# A minibinder for the helical face of a YlbF family regulator

A lone tyrosine is the only aromatic residue at this site on a YlbF family regulator from a Clostridiaceae bacterium. The rest is a largely helical surface where leucines and methionines mix with charged and polar side chains. The structures and all changes in binding described here came from computation, with nothing measured.

The target: MDVLIKAKELGESLAASPVVKRLRSAETALEADDRGMSLLEDQRLLQMELIKATREKNAEVDLKDIKDMLLGKQKEIDEYPLTHEYMEAKAEFDDLMKNINDIITFAVTGEACSPSKCSSCGGGCSHQ

The starting 76-residue minibinder: RKSLRELEEEQRELFSQFPELARELMEKIKEEPDDGDDDKIKYYKEALEILAEIIEIFGSSKDKDYEEFAKRFYNQ

Modelled complex:
């Protein structure tokens, strides 16, 4: 059984798919755009500030201000076309990859990839 | 300047810390006497509310476990 040949064919099909082409186009456009990249960096820095302020527990920092800045930044990211398109393309790709993983897991184990179903089929699954 | 891929990985790592941070805050609240430092307790409770809100908003992924996790910790 040439499973590695099939894996290569799957990878080629993925690379040619509209979902992956959309994601690559969105990535290319966003990475070349200073404003879009700054929005994502600002979000990262605000997340770091929230974690740091919470862990240091030195309540001189108003956590509500950090939250408000995070919510505002998320709204900017949602409204800016390049970051919005990237988020949508990424979500679609993540959904496709999840479905592919579910298909593979079912073929290997005979179980649907629901965590509850996997737990009920622990050592009792008798697939040949 | 960082690539988009590096930013995505860093954000994922940061976001994964929020549930652990919420657990740390809940333990701190349990350790503080109710009549102790009111400002400290208020700070911890406010931080928990903020984290639960951020997890719910930012974790609009399909992982319902994060949403239920935040609700359980928030209501304890």
């Amino acid at each position: 059984m040439d499973v590695l040949i099939k894996a290569k064919e799957l990878g080629e099909s993925l690379a040619a798919s509209p979902v992956v082409k959309r994601l690559r186009s969105a990535e290319t456009a966003l990475e070349a755009d200073d404003r879009g990249m700054s929005l994502l960096e600002d979000q990262r820095l605000l997340q770091m500030e929230l974690i740091k302020a919470t862990r240091e527990k030195n309540a001189e920092v108003d956590l509500k201000d950090i939250k408000d800045m995070l919510l505002g930044k998320q709204k900017e990211i949602d409204e800016y076309p390049l970051t919005h398109e990237y988020m949508e393309a990424k979500a679609e790709f993540d959904d496709l990859m999840k479905n592919i993983n579910d298909i593979i897991t079912f073929a290997v184990t005979g179980e649907a990839c629901s965590p509850s179903k996997c737990s009920s089929c622990g050592g009792g699954c008798s697939h040949q | 300047r960082k690539s988009l891929r590096e930013l995505e990985e860093e954000q994922r790592e940061l976001f994964s810390q929020f549930p652990e941070l919420a657990r740390e805050l809940m333990e701190k609240i349990k350790e503080e006497p109710d009549d102790g430092d009111d400002d400290k307790i208020k700070y911890y409770k406010e931080a928990l509310e903020i984290l639960a809100e951020i997890i719910e908003i930012f974790g609009s992924s399909k992982d319902k476990d994060y949403e239920e996790f935040a609700k359980r910790f928030y209501n304890q």

The binder's first helix ran from that tyrosine, the target's Tyr86, past its Leu40 to its Ile51 and Arg55. The second helix lay against the target's Leu50, Leu63 and Lys67. Each step altered the best design so far, called the reference.

## The rim of the interface

Step 1 changed Lys64 to Glu in the binder's third helix. Relative to the reference, predicted binding was about the same. Neither side chain held a steady contact with the target, which probably explains why reversing the charge mattered little.

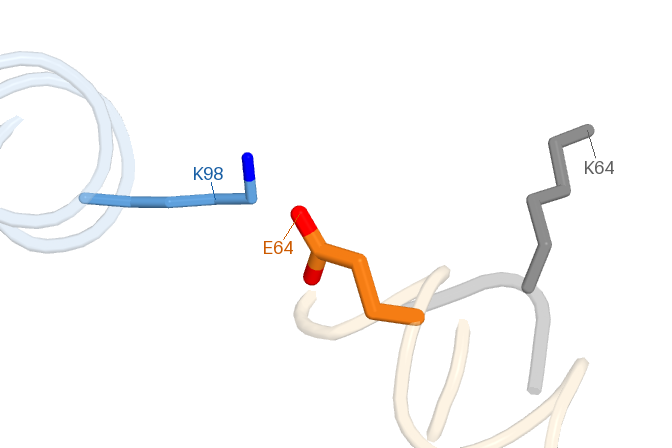
Lys64 to Glu near the target's Lys98, with the old binder laid onto the new pose, the old side chain gray, the new one orange and target residues blue. Dashes in these pictures mark polar contacts in a single prediction; a bond that most other predictions lack is treated as absent in the text.

Step 2 combined Gln17 to Glu, Phe18 to Met, Tyr43 to Glu and Lys64 to Glu. In the model, the binder came out no more or less sticky. Glu17 formed a salt bridge with the target's Arg55, replacing a hydrogen bond, while Met18 kept only Ile51 of the ring's target partners. Glu43 gave up the tyrosine's hydrogen bond to the target's Ala53 backbone and its packing against Lys57 and Leu63. Gains and losses may have cancelled.

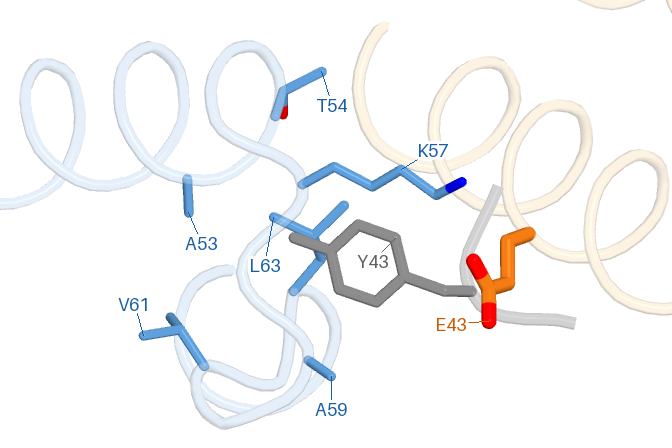
Tyr43 to Glu beside the target's Ala53, Lys57 and Leu63.

Step 3 changed the binder's Phe58 to Tyr, with no net effect on computed binding. Both rings rested against the target's Gln43, and the added hydroxyl found no hydrogen-bond partner on the target.

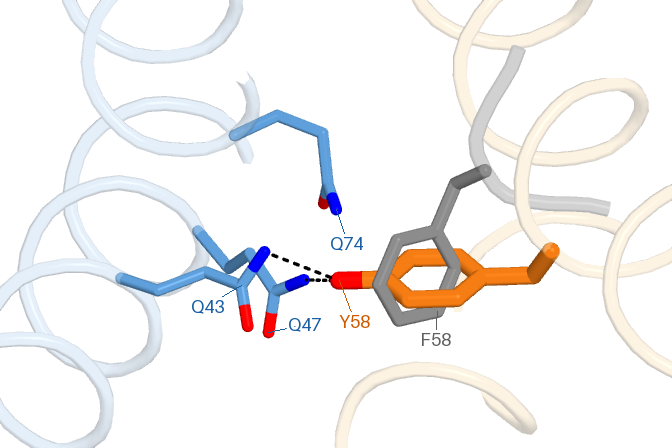
Phe58 to Tyr among the target's Gln43, Gln47 and Gln74.

In step 4, the predicted effect of Tyr44 to Glu was neutral. The binder's ring had leaned on the target's Lys57, which the glutamate only grazed, forming no salt bridge. The binder's Glu24 also lost its salt bridge to the target's Arg55, so neither contact seemed essential.

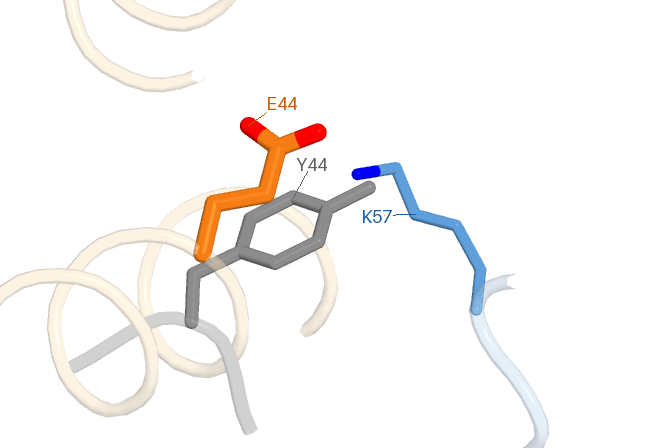
Tyr44 to Glu next to the target's Lys57.

## The core of the second helix

Step 5 set the Ile54 to Val variant against the reference, and their modelled binding was indistinguishable. The binder's shorter side chain traded the target's Leu70 for its Leu50, keeping a hydrophobic partner.

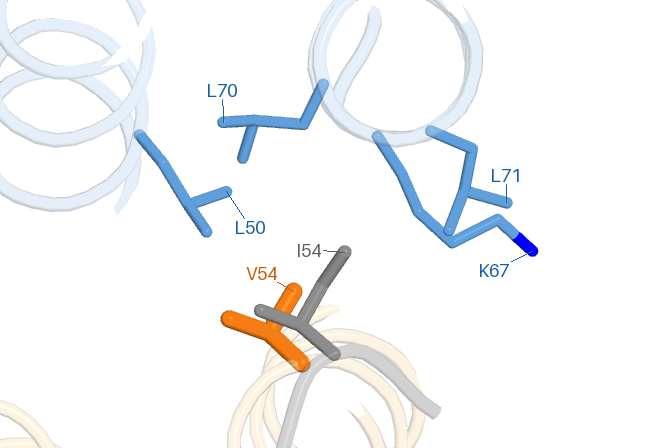
Ile54 to Val between the target's Leu50 and Leu70.

In step 6, Leu51 to Pro gave a binder predicted to bind worse. Its leucine had nestled against the target's Leu50, whereas proline made no lasting contact. Proline also lacks the backbone amide hydrogen that a helix needs, so the cost may have involved both packing and helix shape.

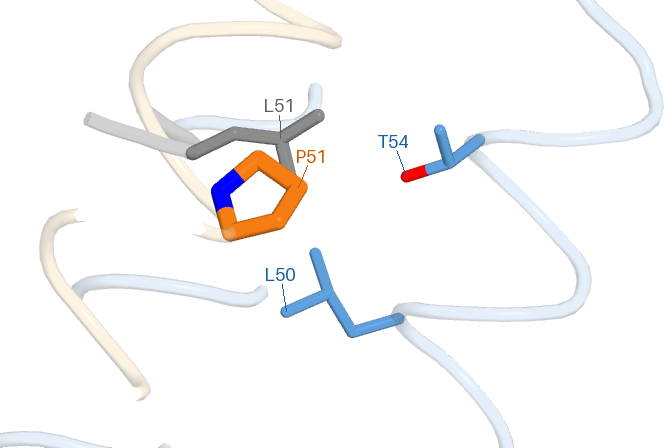
The binder's Leu51 to Pro near the target's Leu50 and Thr54.

Step 7, Ile57 to Val, left the binder's expected stickiness about where it was. Isoleucine had brushed the target's Leu71, and valine brushed Gln74 instead. There was apparently little to lose.

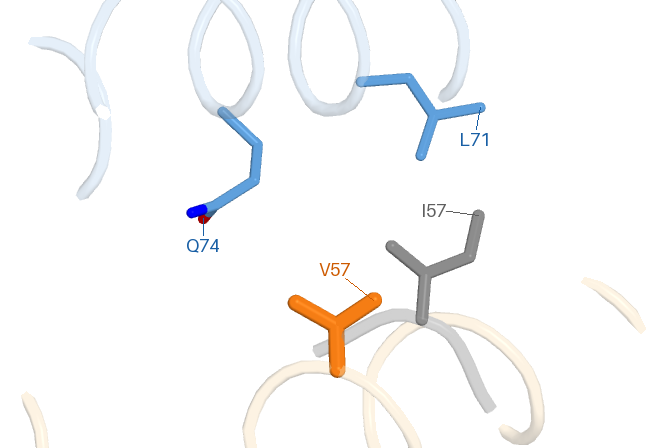
Ile57 to Val near the target's Leu71 and Gln74.

Step 8 changed the binder's Ala47 to Gln, and no net change in binding was predicted. Alanine had just reached the target's Thr54 and Leu63, while the longer glutamine settled against Leu63. That gain was perhaps offset as the binder's Tyr43 lost its hold on the target's Ala53 and Leu63.

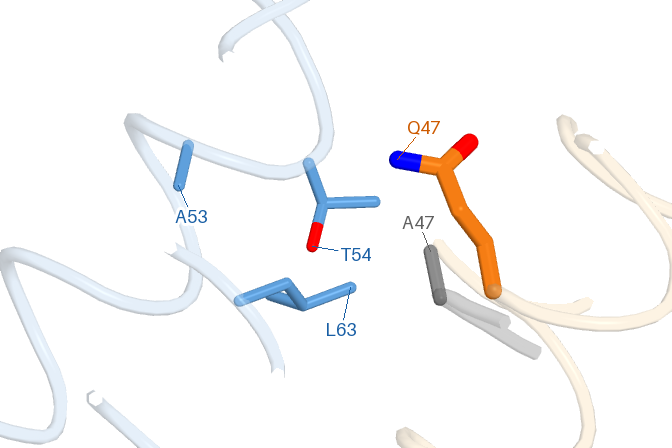
Ala47 to Gln beside the target's Ala53, Thr54 and Leu63.

## Around the target's loop

The effect of step 9, Glu46 to Asp, was computed to be neutral. Shortening the binder's side chain removed a close approach to the target's similarly charged Asp62, but that repulsion seems to have cost little. None of the substitutions so far was kept.

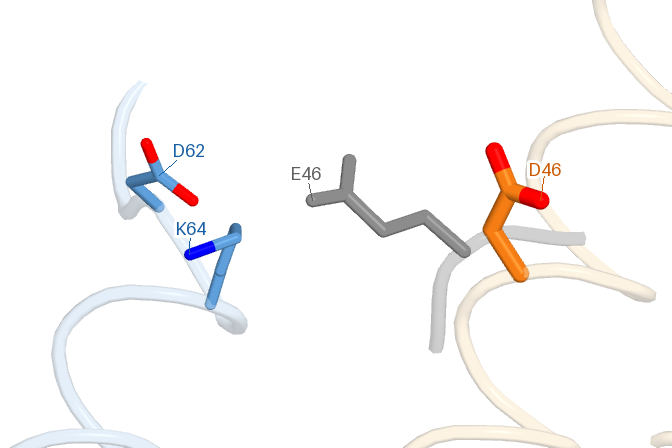
Glu46 to Asp near the target's Asp62 and Lys64.

In step 10, the Leu25 to Asp variant proved far inferior to the reference in predicted binding. The binder's leucine had covered the target's Thr54, whereas aspartate formed a salt bridge with Lys57. The binder's Leu21 also lost the target's Thr54, and its Glu24 lost Arg55. A charged group probably suited this nonpolar packing poorly, and the new ion pair did not make up for it.

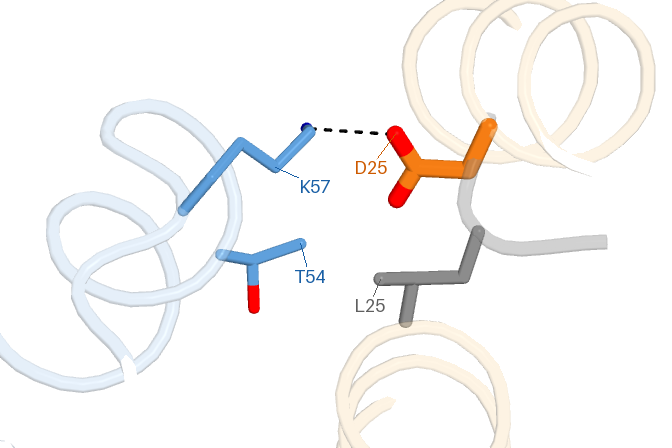
Leu25 to Asp by the target's Thr54 and Lys57.

In step 11, the binder's Ile50 to Val was predicted to bind better than the reference. Valine kept the target's Leu50, Leu63 and Lys67 and let go of Lys64. The smaller side chain may have fitted more comfortably, though the contacts alone do not explain the gain. This design became the reference.

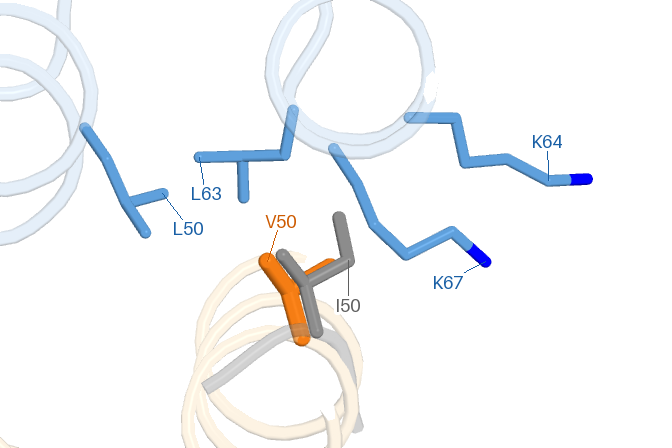
The binder's Ile50 to Val among the target's Leu50, Leu63, Lys64 and Lys67.

## Along the first helix

Step 12 brought together Leu4 to Val, Leu7 to Ile, Glu8 to Met and Ile54 to Val. They made the modelled binder stickier, and all were carried forward. Val4 kept its backbone hydrogen bond to the target's Glu31 and now reached Leu40. Ile7 kept the target's Leu40 but left Glu41. Met8 exchanged a hydrogen bond to the target's Tyr86 for nonpolar contact spanning Leu40, Tyr86 and Met87.

Better coverage of this hydrophobic patch is a plausible cause, but no single substitution can take the credit. The binder's Val54 made only light contact and had been neutral alone in step 5.

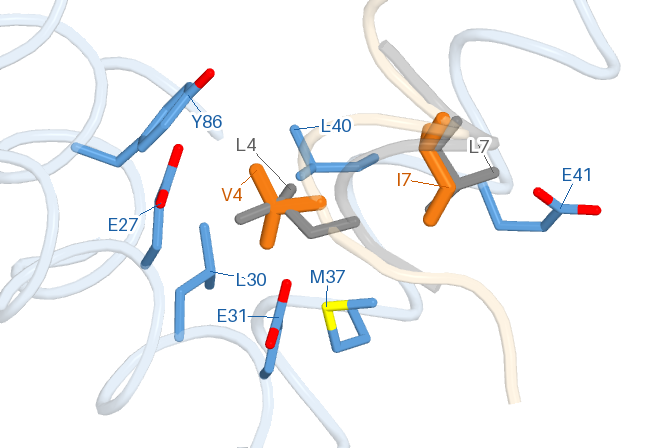
Leu4 to Val and Leu7 to Ile against the target's Leu30, Met37, Leu40 and Tyr86.

Step 13 changed the binder's Arg5 to Lys, with no net consequence for predicted binding. Both side chains carried a positive charge and merely skimmed the target's Glu31. Arginine stayed.

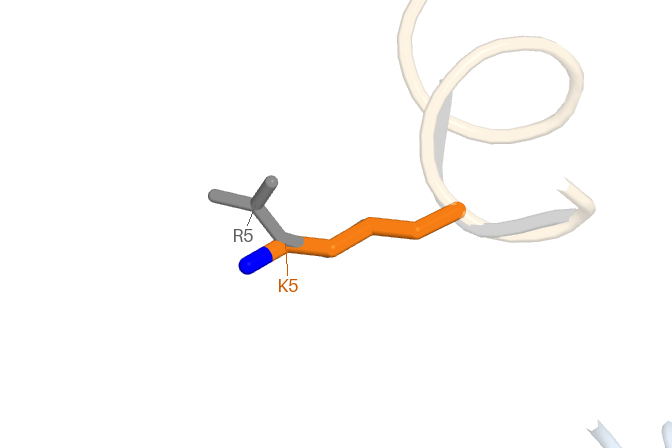
Arg5 to Lys, with no target residue close enough to be drawn.

In step 14, the joint effect of Phe18 to Met, Leu25 to Val, Lys28 to Arg and Glu53 to Asp was neutral in the model, and none was kept. Met18 touched the target's Gln47 and Leu50 instead of Leu50 and Ile51. Arg28 stayed peripheral, and Asp53 preserved the salt bridge to the target's Lys67. Val25 hardly reached the target's Thr54, suggesting that aspartate's penalty in step 10 owed more to charge than to lost bulk.

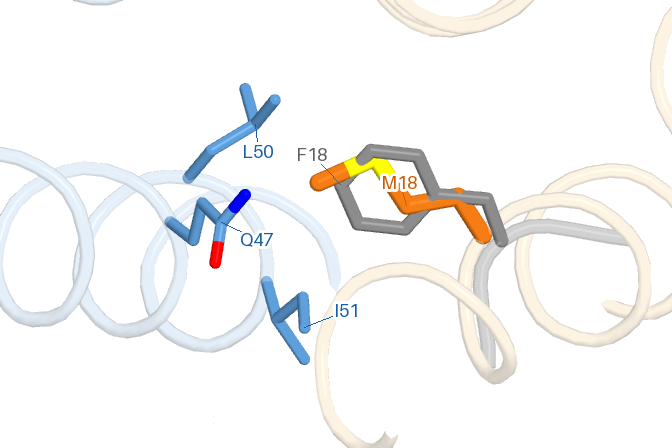
Phe18 to Met beside the target's Gln47, Leu50 and Ile51.

In step 15, the Leu14 to Asn variant showed computed binding superior to the reference, and replaced it. The binder's leucine had touched the target's Arg44, Gln47, Met48 and Ile51, while asparagine kept just Gln47 and Ile51. A small amide may suit these partly polar surroundings, but it made no new hydrogen bond to the target, so the reason remained uncertain.

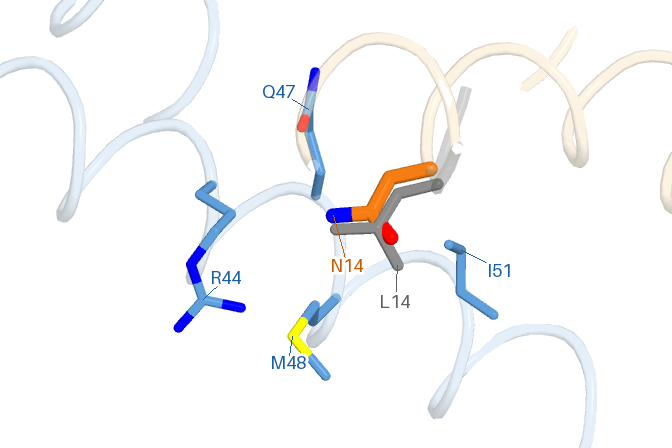
Leu14 to Asn among the target's Arg44, Gln47, Met48 and Ile51.

Step 16 tried Gln11 to Trp, which was expected to bind much like the reference. Tryptophan kept the hydrogen bond to the target's Leu40 backbone and extended its packing to Leu40, Ile77 and Met87. The binder's Met8 lost the target's Leu40, however, so the ring may partly have displaced a neighbor's contribution. Glutamine was retained.

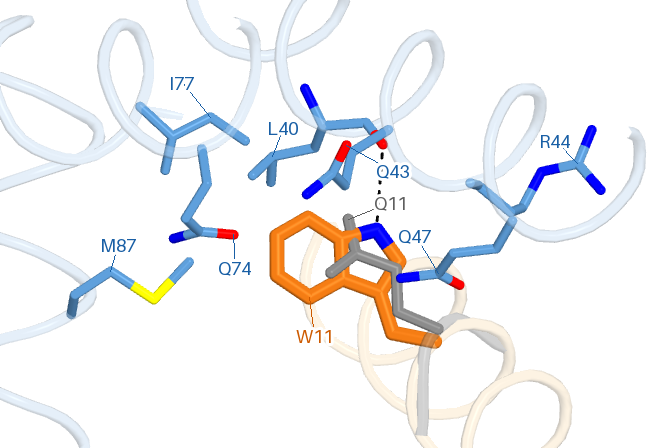
Gln11 to Trp with the target's Leu40, Gln43, Ile77 and Met87.

Step 17, Ile7 to Tyr, left the binder less sticky by prediction. Isoleucine had rested on the target's Leu40, and tyrosine added Met37, Arg44 and a hydrogen bond to Glu41. Meanwhile the binder's Gln11 lost the target's Arg44, and its Phe18 lost Gln47. The bulky ring may have disturbed the seating of the helix despite its own extra contacts.

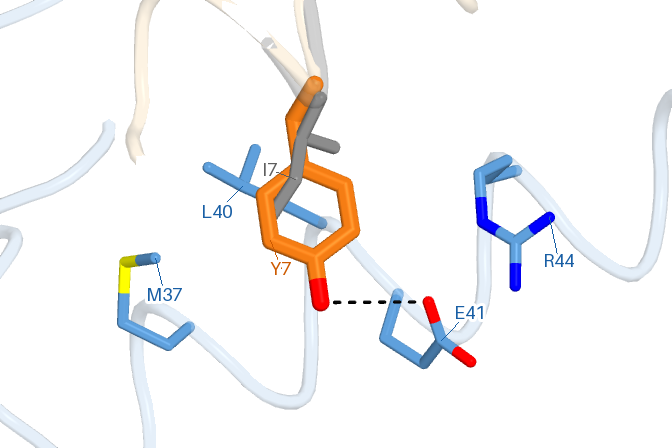
Ile7 to Tyr against the target's Met37, Leu40, Glu41 and Arg44.

Step 18 changed Glu9 to Arg, Gln11 to Met, Phe18 to Met and Lys62 to His. No net effect on binding was predicted. Binder position 9 had no stable target contact either way. Met11 still lay against the target's Gln43, Arg44 and Gln47, but lost the hydrogen bond to Leu40. Met18 kept only the target's Gln47, and His62 left Ala91 to graze Asp95. The reference stood.

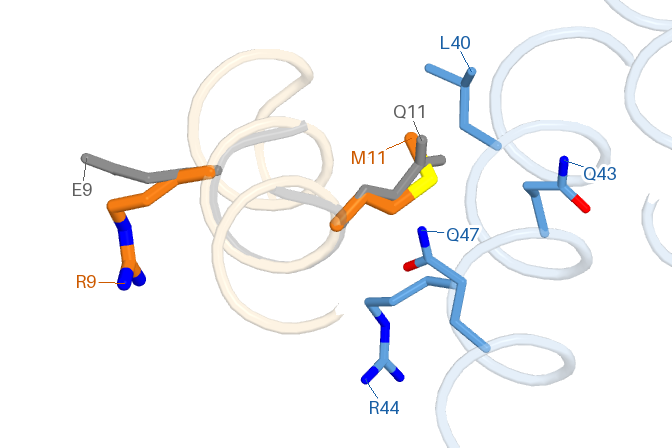
Gln11 to Met and Glu9 to Arg, shown with the target's Leu40, Gln43, Arg44 and Gln47.

## What this target wants

The best design came from step 15 and carried Val4, Ile7, Met8, Asn14, Val50 and Val54. It was predicted to bind far better than the start, with a confidently modelled interface.

Its sequence: RKSVREIMEEQRENFSQFPELARELMEKIKEEPDDGDDDKIKYYKEALEVLAEVIEIFGSSKDKDYEEFAKRFYNQ

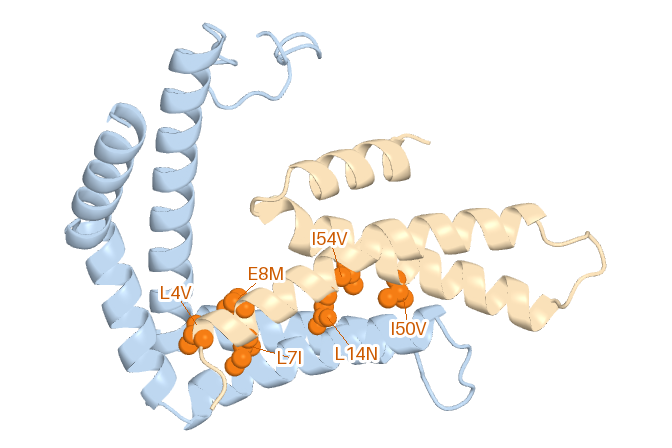
The whole final complex, with the target pale blue, the binder pale orange and side chains that differ from the start as orange spheres.

The predictions favored aliphatic side chains on two hydrophobic patches. The binder's Val4, Ile7 and Met8, supported as a group, covered the target's Leu40 and its surroundings, including Tyr86. The binder's Val50, Leu51 and Val54 gathered around the target's Leu50, with valine preferred to isoleucine at position 50.

Between the patches, the models preferred asparagine to leucine at binder position 14 and tolerated varied side chains at 11. Methionine could stand in for phenylalanine at 18, though it was only tried in combinations. Salt bridges from the binder's Glu10 and Glu53 to the target's Arg44 and Lys67 persisted in the final design, while added charges at the rim brought no predicted gain.

The models argued against proline at binder position 51, a bulky ring at 7 and, most strongly, a negative charge at 25, where a nonpolar side chain seemed to belong. Overall, they favored modest side chains that fitted over larger ones that simply touched more of the target.